# Notebook: a minibinder against a Microbacteriaceae DNA mismatch repair protein

The target is a DNA mismatch repair protein from Microbacteriaceae, and the sequence used may be only one domain of it. Proteins of this class help correct base-pairing errors left behind by DNA replication. The binder is a minibinder of 73 residues.

Target sequence: MAYGSTLIRSQAAPLGITAPGLSFVPVRDGLWRVTTPAGAILGHIERSESGAEHGQRFTARALLSDGVHYSGLGEFGDAQTAAECFR

Starting binder sequence: MSEKAKRYARRYARIAVKDYKNNGVASKKRFDENAETLAEAFAEGLLPYLKEKNEGSSEEFKKEFFKAVKELL

Modelled complex:
Amino acid sequence: MAYGSTLIRSQAAPLGITAPGLSFVPVRDGLWRVTTPAGAILGHIERSESGAEHGQRFTARALLSDGVHYSGLGEFGDAQTAAECFR
Amino acid sequence: MSEKAKRYARRYARIAVKDYKNNGVASKKRFDENAETLAEAFAEGLLPYLKEKNEGSSEEFKKEFFKAVKELL
């Protein structure tokens, strides 16, 4: 087993997408913090399977300029689209 | 009202249309929900993140959002 694969597999799964200028930090199963390369928190993406007979749904929420409240940006059928709310 | 708020509305419209085209059936209903969510945030002054006084209304935000949706569909 390769060294890097051991570390990756022991952590919560990454969101599995690429979005330039964004990082997705696993917080817990189904929840990722969206950050800039500098570490600034932009919001989070939450995966839901409730009512999703045809797959998973992803909800994007932005951290507002007050640094305290979140606003829902939408619920999407794929993670890539949810992540684009932050670009 | 503000130019930055209009850019947000247009950007989110592009995102909503992409989701609709990629995922089909539920997306039209989500257009309304996305706009309503952002319009509520705008009306409540949740857009101070844009460092502008919120002088517009949720109606103005929704108008710009759906105008962009029509252009993209």
């Amino acid at each position: 087993m390769a060294y890097g694969s051991t570390l990756i597999r022991s952590q919560a799964a990454p969101l599995g997408i690429t979005a330039p200028g964004l990082s997705f930090v696993p917080v817990r199963d189904g929840l990722w913090r969206v950050t800039t390369p500098a570490g600034a928190i932009l919001g989070h993406i939450e995966r839901s399977e409730s009512g999703a007979e045809h797959g998973q749904r992803f909800t994007a929420r932005a951290l507002l300029s007050d640094g305290v409240h979140y606003s829902g940006l939408g619920e999407f059928g794929d993670a890539q689209t949810a992540a684009e709310c932050f670009r | 009202m503000s130019e930055k708020a209009k850019r947000y509305a247009r950007r989110y419209a592009r995102i909503a249309v992409k989701d609709y085209k990629n995922n089909g059936v539920a997306s039209k209903k989500r257009f309304d929900e996305n706009a309503e969510t952002l319009a509520e945030a705008f009306a409540e002054g949740l857009l101070p993140y844009l460092k502008e006084k919120n002088e517009g209304s949720s109606e103005e935000f929704k108008k710009e959002f759906f105008k962009a949706v029509k252009e993209l569909l």

The site on the target combined a strand running from Ser71 to Phe76, a loop at Gly77 and Asp78, and a helix that included Thr81, Glu84, Cys85 and Phe86. Leu42, Arg57 and Ala62 lay on other strands, and His54 and Leu64 in loops. Much of this surface was greasy, with charged residues around it.

The starting binder met it with two helices and a loop. From helix 1, Tyr12 packed on the target's Leu73 and Cys85, Ile15 on Phe76, Glu84 and Cys85, and Lys18 formed a salt bridge with Glu84. Further along, Asp19 and Asn23 reached the Gly77–Asp78 loop. Helix 2 placed Thr37 and Leu38 against Gly72 and Leu73, and Leu46, in the loop after it, touched Leu64.

Structures and binding outcomes alike are calculated here, not measured, and only experiments could confirm them. Each mutant was built on the best design so far and compared with it.

## 1. Tyrosine in place of Asp19

Binding to the target with tyrosine in place of Asp19 was predicted to be impaired. Asp19, on helix 1 of the binder, packed on the target's Phe76 and Thr81, and its side chain hydrogen-bonded to the backbone of Gly77. It did this despite sitting near Asp78, which carries the same negative charge. The model gave no reliable placement for the mutant, so its new contacts cannot be read. Tyrosine's bulk may have been too much for a spot that held a small acid. The starting design stayed the best design so far.

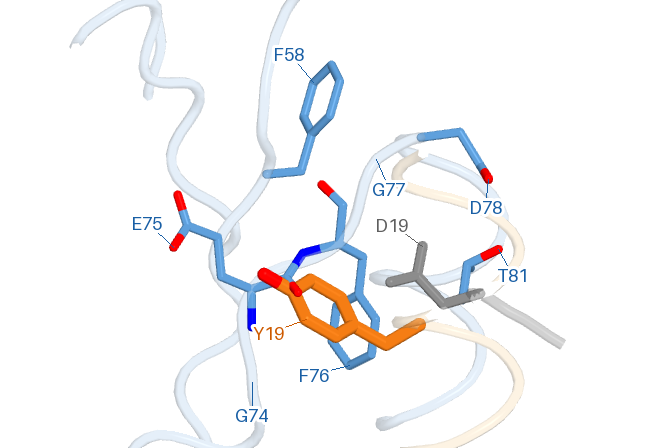
Tyrosine in place of the binder's Asp19, laid onto the earlier design's pose, with the old side chain in gray, the new one in orange and target residues including Phe76, Gly77, Asp78 and Thr81 in blue. Here and below, any dashes link polar atoms that lie close in one sampled model; some don't hold up in repeat predictions, and the text doesn't count them.

## 2. Phenylalanine in place of Tyr49

Honestly, the mutant with phenylalanine in place of Tyr49 looked like an improvement in predicted binding. Tyr49 sat in the binder's loop after helix 2 and had no lasting contact with the target. Phe49 packed on Leu73 and Phe86. The edit removes only a hydroxyl group, and the less polar ring probably suited this greasy patch better. Phe49 was carried forward in the new best design so far.

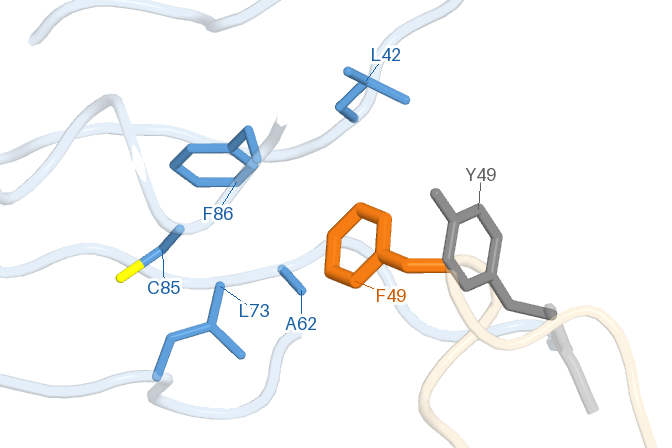
Phenylalanine in place of the binder's Tyr49, with the old binder laid onto the new pose and target residues including Leu73 and Phe86 drawn.

## 3. Leucine in place of Asn34, tyrosine in place of Leu46

Upon these two edits, leucine in place of Asn34 and tyrosine in place of Leu46, the complex with the target was predicted to form more readily. On helix 2, Asn34 had packed on the target's Gly74, and its side chain had hydrogen-bonded to the backbone of Glu75. Leu34 gave that up and packed on Phe76. In the loop, Leu46 had touched Leu64, while Tyr46 packed on both Leu64 and Ser71. Greasy contact may have repaid the lost hydrogen bond, but the edits came together and neither can be credited alone. Both were carried forward.

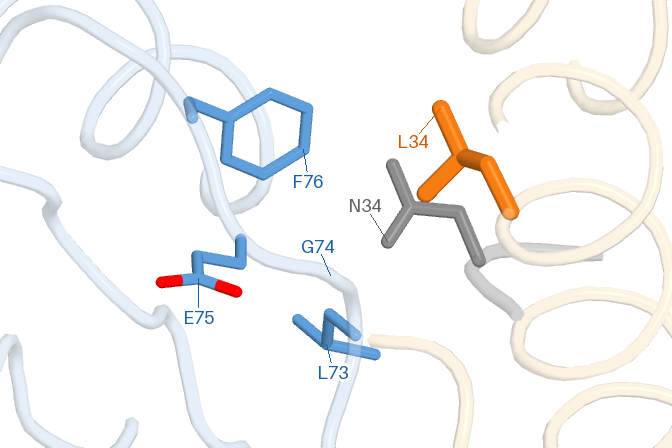
Leucine in place of the binder's Asn34, with the target's Leu73, Gly74, Glu75 and Phe76 drawn.

## 4. Tyrosine in place of Asn22

Bottom line on tyrosine in place of Asn22: much poorer predicted binding. Asn22, on helix 1, had only grazed the target's Asp78 and Thr81. Tyr22 held no lasting contact with the target, and the whole binder shifted in its modelled position. A large ring at this crowded edge may have pushed the helix away, costing more than Asn22's own slight contacts would suggest. The best design so far was unchanged.

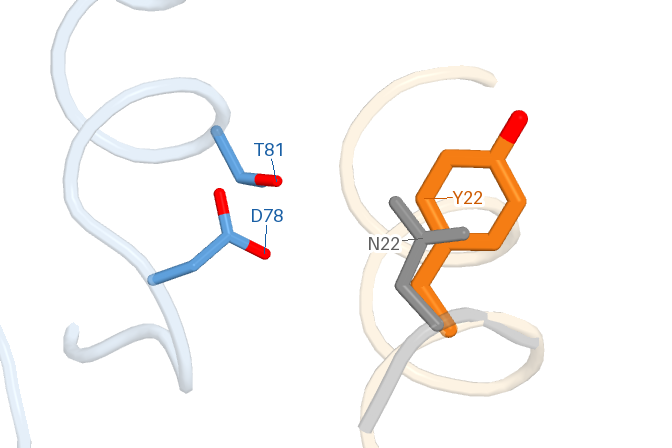
Tyrosine in place of the binder's Asn22, with the target's Asp78 and Thr81 drawn.

## 5. Alanine in place of Asp19, phenylalanine in place of Leu47

Our calculations indicated that alanine in place of Asp19, together with phenylalanine in place of Leu47, strongly disfavored complex formation with the target. Asp19 still packed on Phe76 and Thr81 and hydrogen-bonded to the Gly77 backbone, whereas Leu47, in the loop, only brushed Leu73. The mutant's pose was too uncertain to assign contacts to either new residue. Alanine's side chain cannot hydrogen-bond, which may have contributed, but the pair does not show how the blame divides. Neither edit was kept.

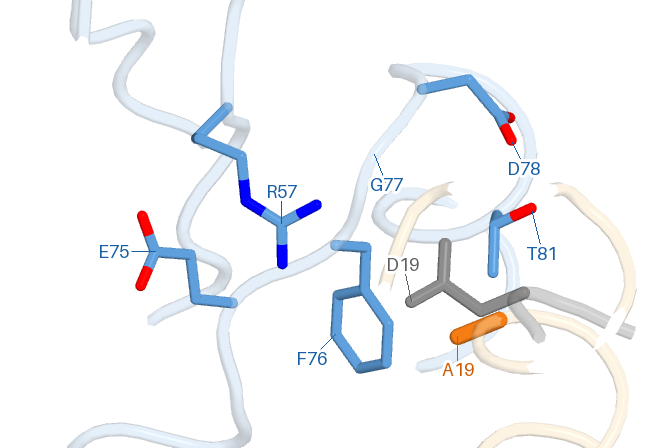
Alanine in place of the binder's Asp19, laid onto the earlier design's pose, with target residues including Phe76, Gly77, Asp78 and Thr81 drawn.

## 6. Asparagine in place of Asp19

With asparagine in place of Asp19, what we saw was much looser predicted binding. Asparagine is close to aspartate in size and can still hydrogen-bond, but it carries no charge. It also removes the like-charge closeness to the target's Asp78, and that brought no benefit. The predicted structure was not dependable enough to show where Asn19 went. The acid's charge may matter at this position, though the contacts do not prove it. Asp19 stayed in the best design so far.

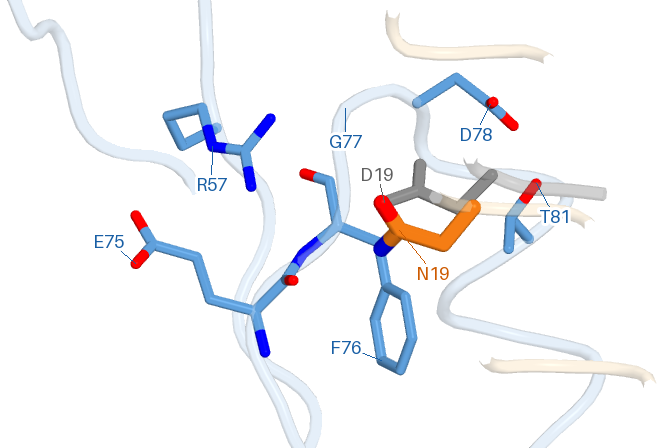
Asparagine in place of the binder's Asp19, laid onto the earlier design's pose, with target residues including Arg57, Gly77, Asp78 and Thr81 drawn.

## 7. Arginine in place of Tyr46

Binding to the target with arginine in place of Tyr46 was predicted to be greatly improved. The residue's own contacts barely explain this: Arg46 packed on Leu64 and Ser71, just as Tyr46 had. The differences appeared nearby in the same loop, where Pro48 now also packed on the target's Phe86 and Phe49 on Leu42. Arginine's long, flexible side chain may have let the loop settle more closely. Arg46 was carried forward with Leu34 and Phe49 in the new best design so far.

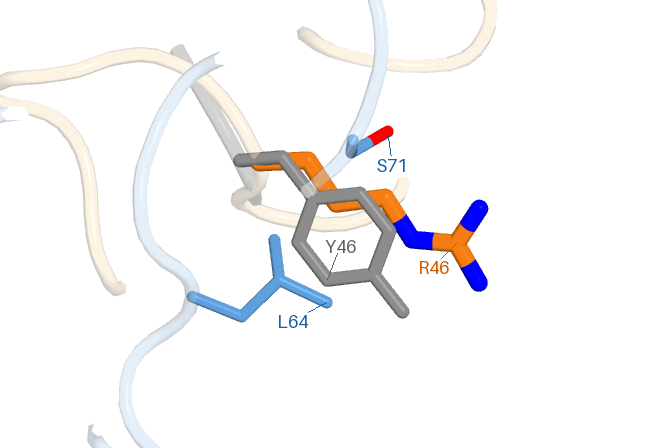
Arginine in place of the binder's Tyr46, with the target's Leu64 and Ser71 drawn.

## 8. Valine in place of Pro48

Honestly, the mutant with valine in place of Pro48 looked like a large step backward in predicted binding. Pro48 had packed on the target's Ala62, Leu73 and Phe86. Val48 packed instead on Leu63, Leu64 and Ser65, and the binder's pose shifted. Phe49 lost Leu42 and Phe86, and Val25 lost His54. Valine is greasy too, so greasiness alone was not enough. Proline's stiff ring may have helped hold the loop in place. Pro48 was retained.

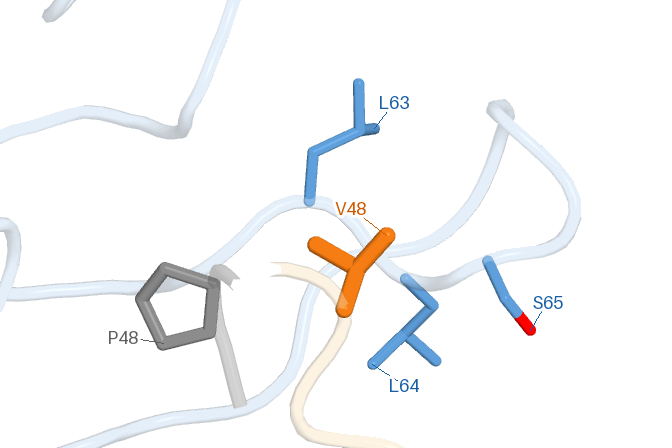
Valine in place of the binder's Pro48, with the old binder laid onto the new pose and the target's Leu63, Leu64 and Ser65 drawn.

## 9. Serine in place of Asp19

Upon putting serine in place of Asp19, the complex with the target was predicted to form far less readily. Serine is small and can hydrogen-bond, yet the model could not place the mutant with any assurance. The aspartate's packing on Phe76 and Thr81 and its bond to the Gly77 backbone therefore had no visible replacement. Serine is shorter than aspartate and uncharged, and either difference may have counted. The best design so far kept Asp19.

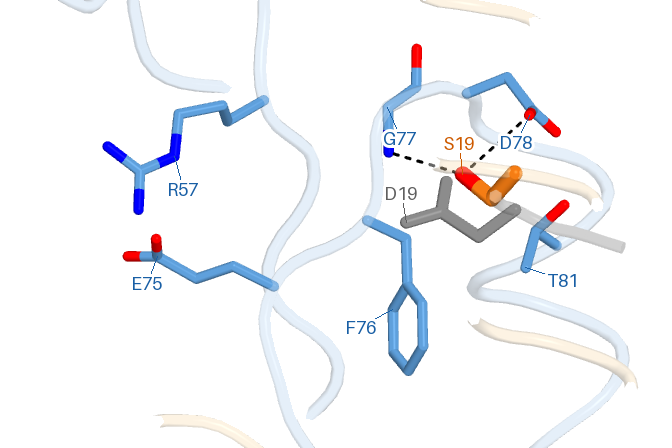
Serine in place of the binder's Asp19, with target residues including Phe76, Gly77, Asp78 and Thr81 drawn.

## 10. Arginine in place of Ile15

Bottom line on arginine in place of Ile15: much poorer predicted binding. Ile15 faced the target from the middle of helix 1, packing on Phe76, Glu84 and Cys85. Arginine could in principle have been drawn to the negative Glu84, but no trustworthy pose showed such a pairing. A long charged side chain probably fitted poorly where a compact greasy one had been in contact with Phe76 and Cys85. Ile15 stayed.

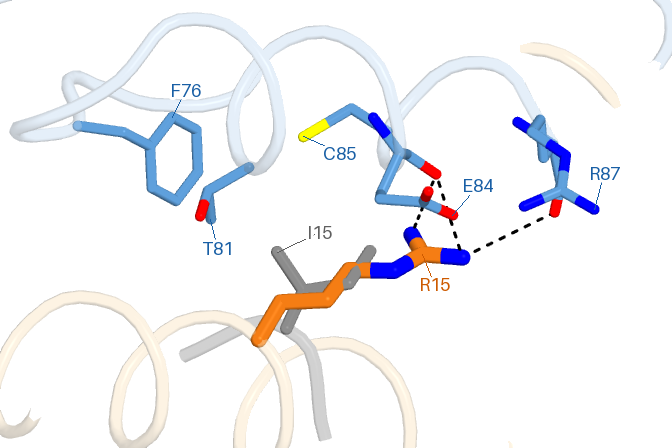
Arginine in place of the binder's Ile15, with target residues including Phe76, Glu84 and Cys85 drawn.

## 11. Aspartate in place of Tyr12

Our calculations indicated that aspartate in place of Tyr12 strongly disfavored complex formation with the target. In the best design so far, Tyr12 on helix 1 packed on Cys85, and its side chain hydrogen-bonded to that residue's backbone. Where Asp12 would sit remained unclear in the model. The edit swaps a broad aromatic ring for a short, negatively charged group, which may have been unwelcome beside Cys85. Tyr12 was kept.

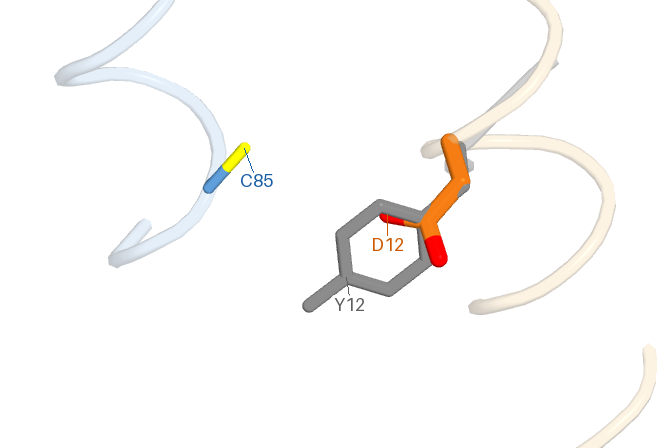
Aspartate in place of the binder's Tyr12, laid onto the earlier design's pose, with the target's Cys85 drawn.

## 12. Tyrosine in place of Arg30

With tyrosine in place of Arg30, what we saw was steady predicted binding. Arg30, on helix 2, lay near the target's Arg57, a like charge, while its side chain hydrogen-bonded to the backbone of Glu75. Tyr30 made only light contact with Arg57, Glu75 and Phe76, and Ile15 lost its packing on Cys85. Removing the like-charge closeness may have offset those losses. With no clear gain, Arg30 remained in the best design so far.

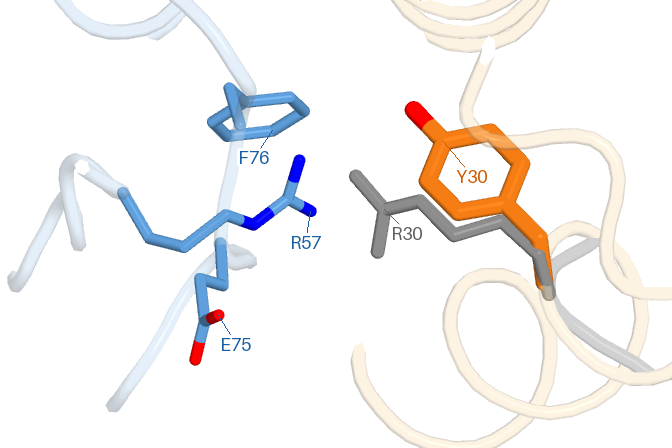
Tyrosine in place of the binder's Arg30, with the target's Arg57, Glu75 and Phe76 drawn.

## 13. Methionine in place of Arg46

Binding to the target with methionine in place of Arg46 was predicted to be severely impaired. Arg46 had packed on Leu64 and Ser71; Met46 packed on Ser65 instead. Methionine is also long and flexible, but it has no charge and is much less polar. That difference may have weakened its hold at this edge of the site, although no charged partner on the target was seen for Arg46. Arg46 stayed in place.

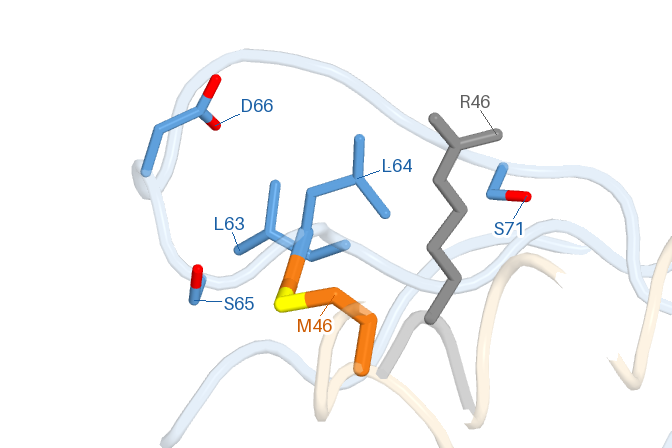
Methionine in place of the binder's Arg46, with target residues including Leu64, Ser65 and Ser71 drawn.

## 14. Glycine in place of Asp19

Honestly, the mutant with glycine in place of Asp19 looked like a large step backward in predicted binding. Glycine has no side chain to pack on Phe76 and Thr81 or to bond with the Gly77 backbone. It also tends to loosen a helix, which may have added to the loss. The modelled pose was too doubtful to separate the two effects. Asp19 was again retained.

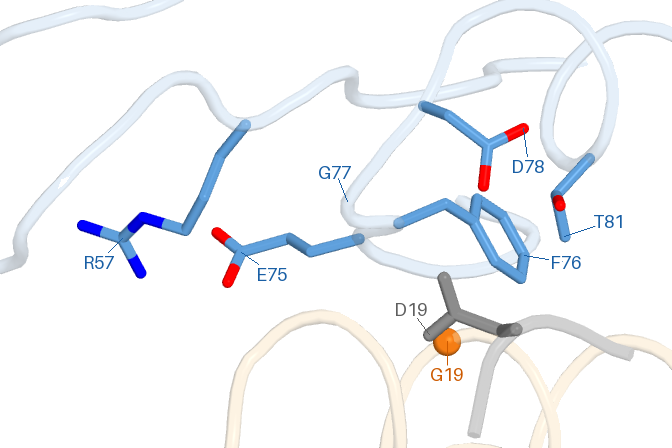
Glycine in place of the binder's Asp19, with target residues including Phe76, Gly77, Asp78 and Thr81 drawn.

## 15. Arginine in place of Asn23

Upon putting arginine in place of Asn23, the complex with the target was predicted to form less readily. Asn23, near the end of helix 1, packed on Gly77, bonded to Asp78, and hydrogen-bonded to His54 through its own backbone. Arg23 kept only the packing on Gly77. Neighboring Asn22 picked up a hydrogen bond to Asp78, evidently not enough to compensate. Arginine's opposite charge to Asp78 gave no visible pairing, perhaps because the side chain was too large for this spot. Asn23 stayed.

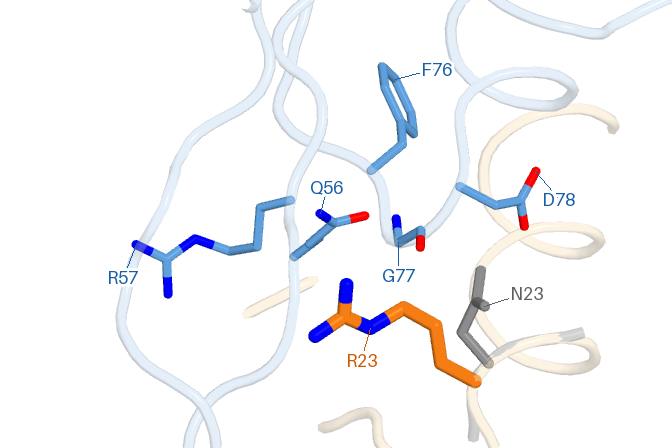
Arginine in place of the binder's Asn23, with target residues including Gly77 and Asp78 drawn.

## 16. Glutamine in place of Tyr12, alanine in place of Leu34

Bottom line on glutamine in place of Tyr12 with alanine in place of Leu34: predicted binding essentially unaffected. Gln12 barely met Cys85, and Ala34 lost Leu34's packing on Phe76. Arg30 and Thr37 also lost contacts. In the loop, though, Arg46 gained a backbone hydrogen bond to Ser71, Pro48 packed on Leu64, and Phe49 packed on Ala62. These gains may have balanced the losses, but the pair cannot show what either edit would do alone. Neither was carried forward.

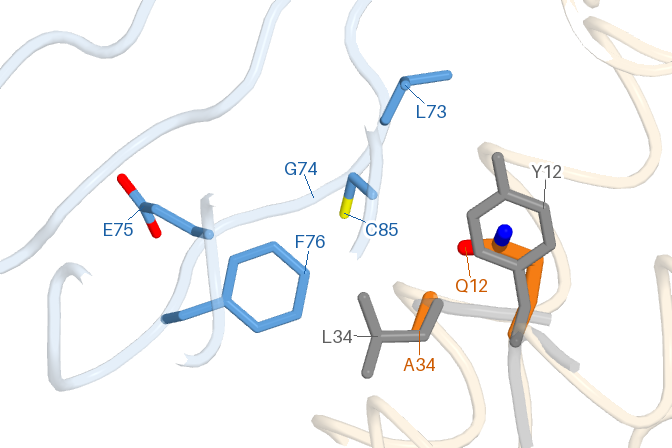
Alanine in place of the binder's Leu34 and glutamine in place of its Tyr12, with target residues including Phe76 and Cys85 drawn.

## 17. Arginine in place of Asp19

Our calculations indicated that arginine in place of Asp19 strongly disfavored complex formation with the target. This edit reversed the charge, so attraction to Asp78 might have been expected to help. No dependable pose emerged to show it. Arginine is also much larger than aspartate, and its bulk may have outweighed any attraction. Asp19 stayed in the best design so far.

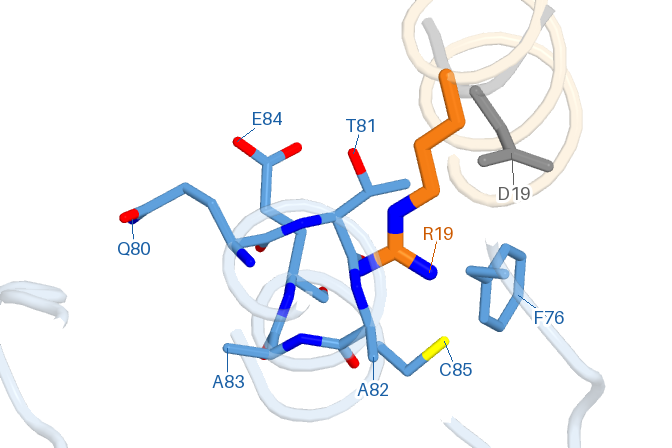
Arginine in place of the binder's Asp19, laid onto the earlier design's pose, with target residues including Phe76, Gln80, Thr81 and Glu84 drawn.

## 18. Leucine in place of Arg30

With leucine in place of Arg30, what we saw was much looser predicted binding. Leu30 lightly touched Glu75 and Phe76 but lost the side-chain hydrogen bond to the Glu75 backbone. Thr37 also lost Leu73, and Pro48 lost Phe86. Leucine removes the like charge near Arg57, as tyrosine did, but has no polar group at all, which may be why it fared worse. Arg30 was kept.

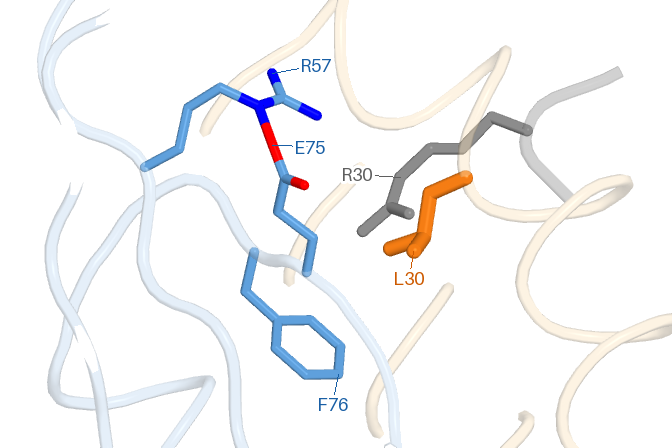
Leucine in place of the binder's Arg30, with the target's Arg57, Glu75 and Phe76 drawn.

## 19. Leucine in place of Pro48

Binding to the target with leucine in place of Pro48 was predicted to be severely impaired. Leu48 left Ala62, Leu73 and Phe86 for Leu63, Leu64 and Ser65, the same three residues valine had met. Thr37 lost Leu73, Arg46 lost Ser71, and Phe49 lost Arg87. A larger greasy side chain did not make up for losing proline, whose stiffness may again be what mattered. Pro48 remained.

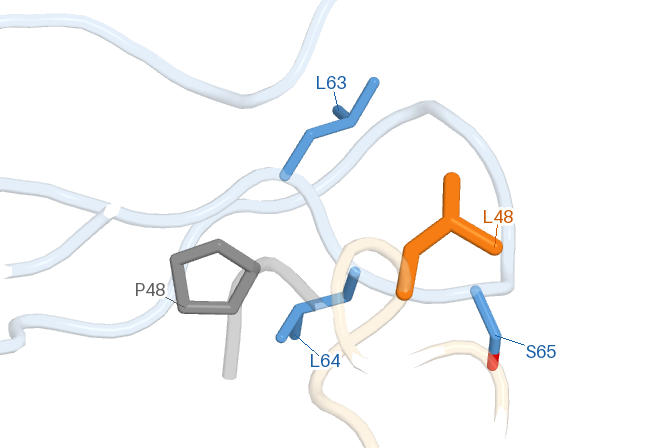
Leucine in place of the binder's Pro48, with the old binder laid onto the new pose and the target's Leu63, Leu64 and Ser65 drawn.

## The best design and what the target wants

The overall best was the design reached with Arg46, which also carried Leu34 and Phe49. Its predicted binding was far better than the starting design's, and its modelled interface was well defined.

Final binder sequence: MSEKAKRYARRYARIAVKDYKNNGVASKKRFDELAETLAEAFAEGRLPFLKEKNEGSSEEFKKEFFKAVKELL

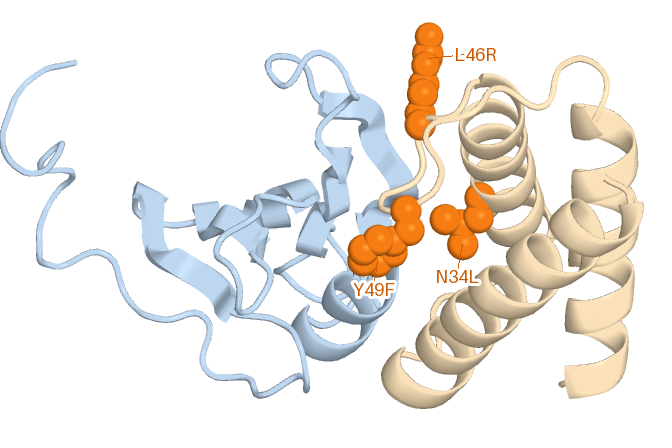
The whole final complex, with the target in pale blue, the binder in pale orange and the side chains that differ from the start shown as orange spheres.

The predictions favor keeping aspartate at binder position 19, against the target's Phe76, Gly77 and Thr81. Tyrosine, asparagine, serine, glycine and arginine all fared worse there, as did alanine when paired with an edit at Leu47. Neither easing the like charge near Asp78 nor reversing it helped.

Elsewhere on helix 1, they favor a compact greasy residue at position 15, facing Phe76 and Cys85, rather than arginine. Asparagine at 23 suits the Gly77–Asp78 loop better than arginine, and a bulky ring at 22 is best avoided. At position 12, by Cys85, aspartate looks harmful. Glutamine was tolerated, but only alongside a second edit, so the need for tyrosine is unsettled.

On helix 2, position 30 appears to want a side chain with some polar character near Glu75: arginine and tyrosine were about equal, and leucine was much worse. Leucine at 34 can pack on Phe76, but it was never tested alone, so its value remains open.

The loop after helix 2 is where the clearest single-edit gains arose. The predictions favor arginine at 46, beside Leu64 and Ser71, over tyrosine and especially methionine. They favor proline at 48, against Ala62, Leu73 and Phe86, over other greasy residues, and phenylalanine rather than tyrosine at 49, near Leu42 and Phe86. Overall, this target seems to want a well-placed loop on its greasy patch and small polar side chains at the Gly77–Asp78 loop, with bulk and charge added only where the surface accepts them.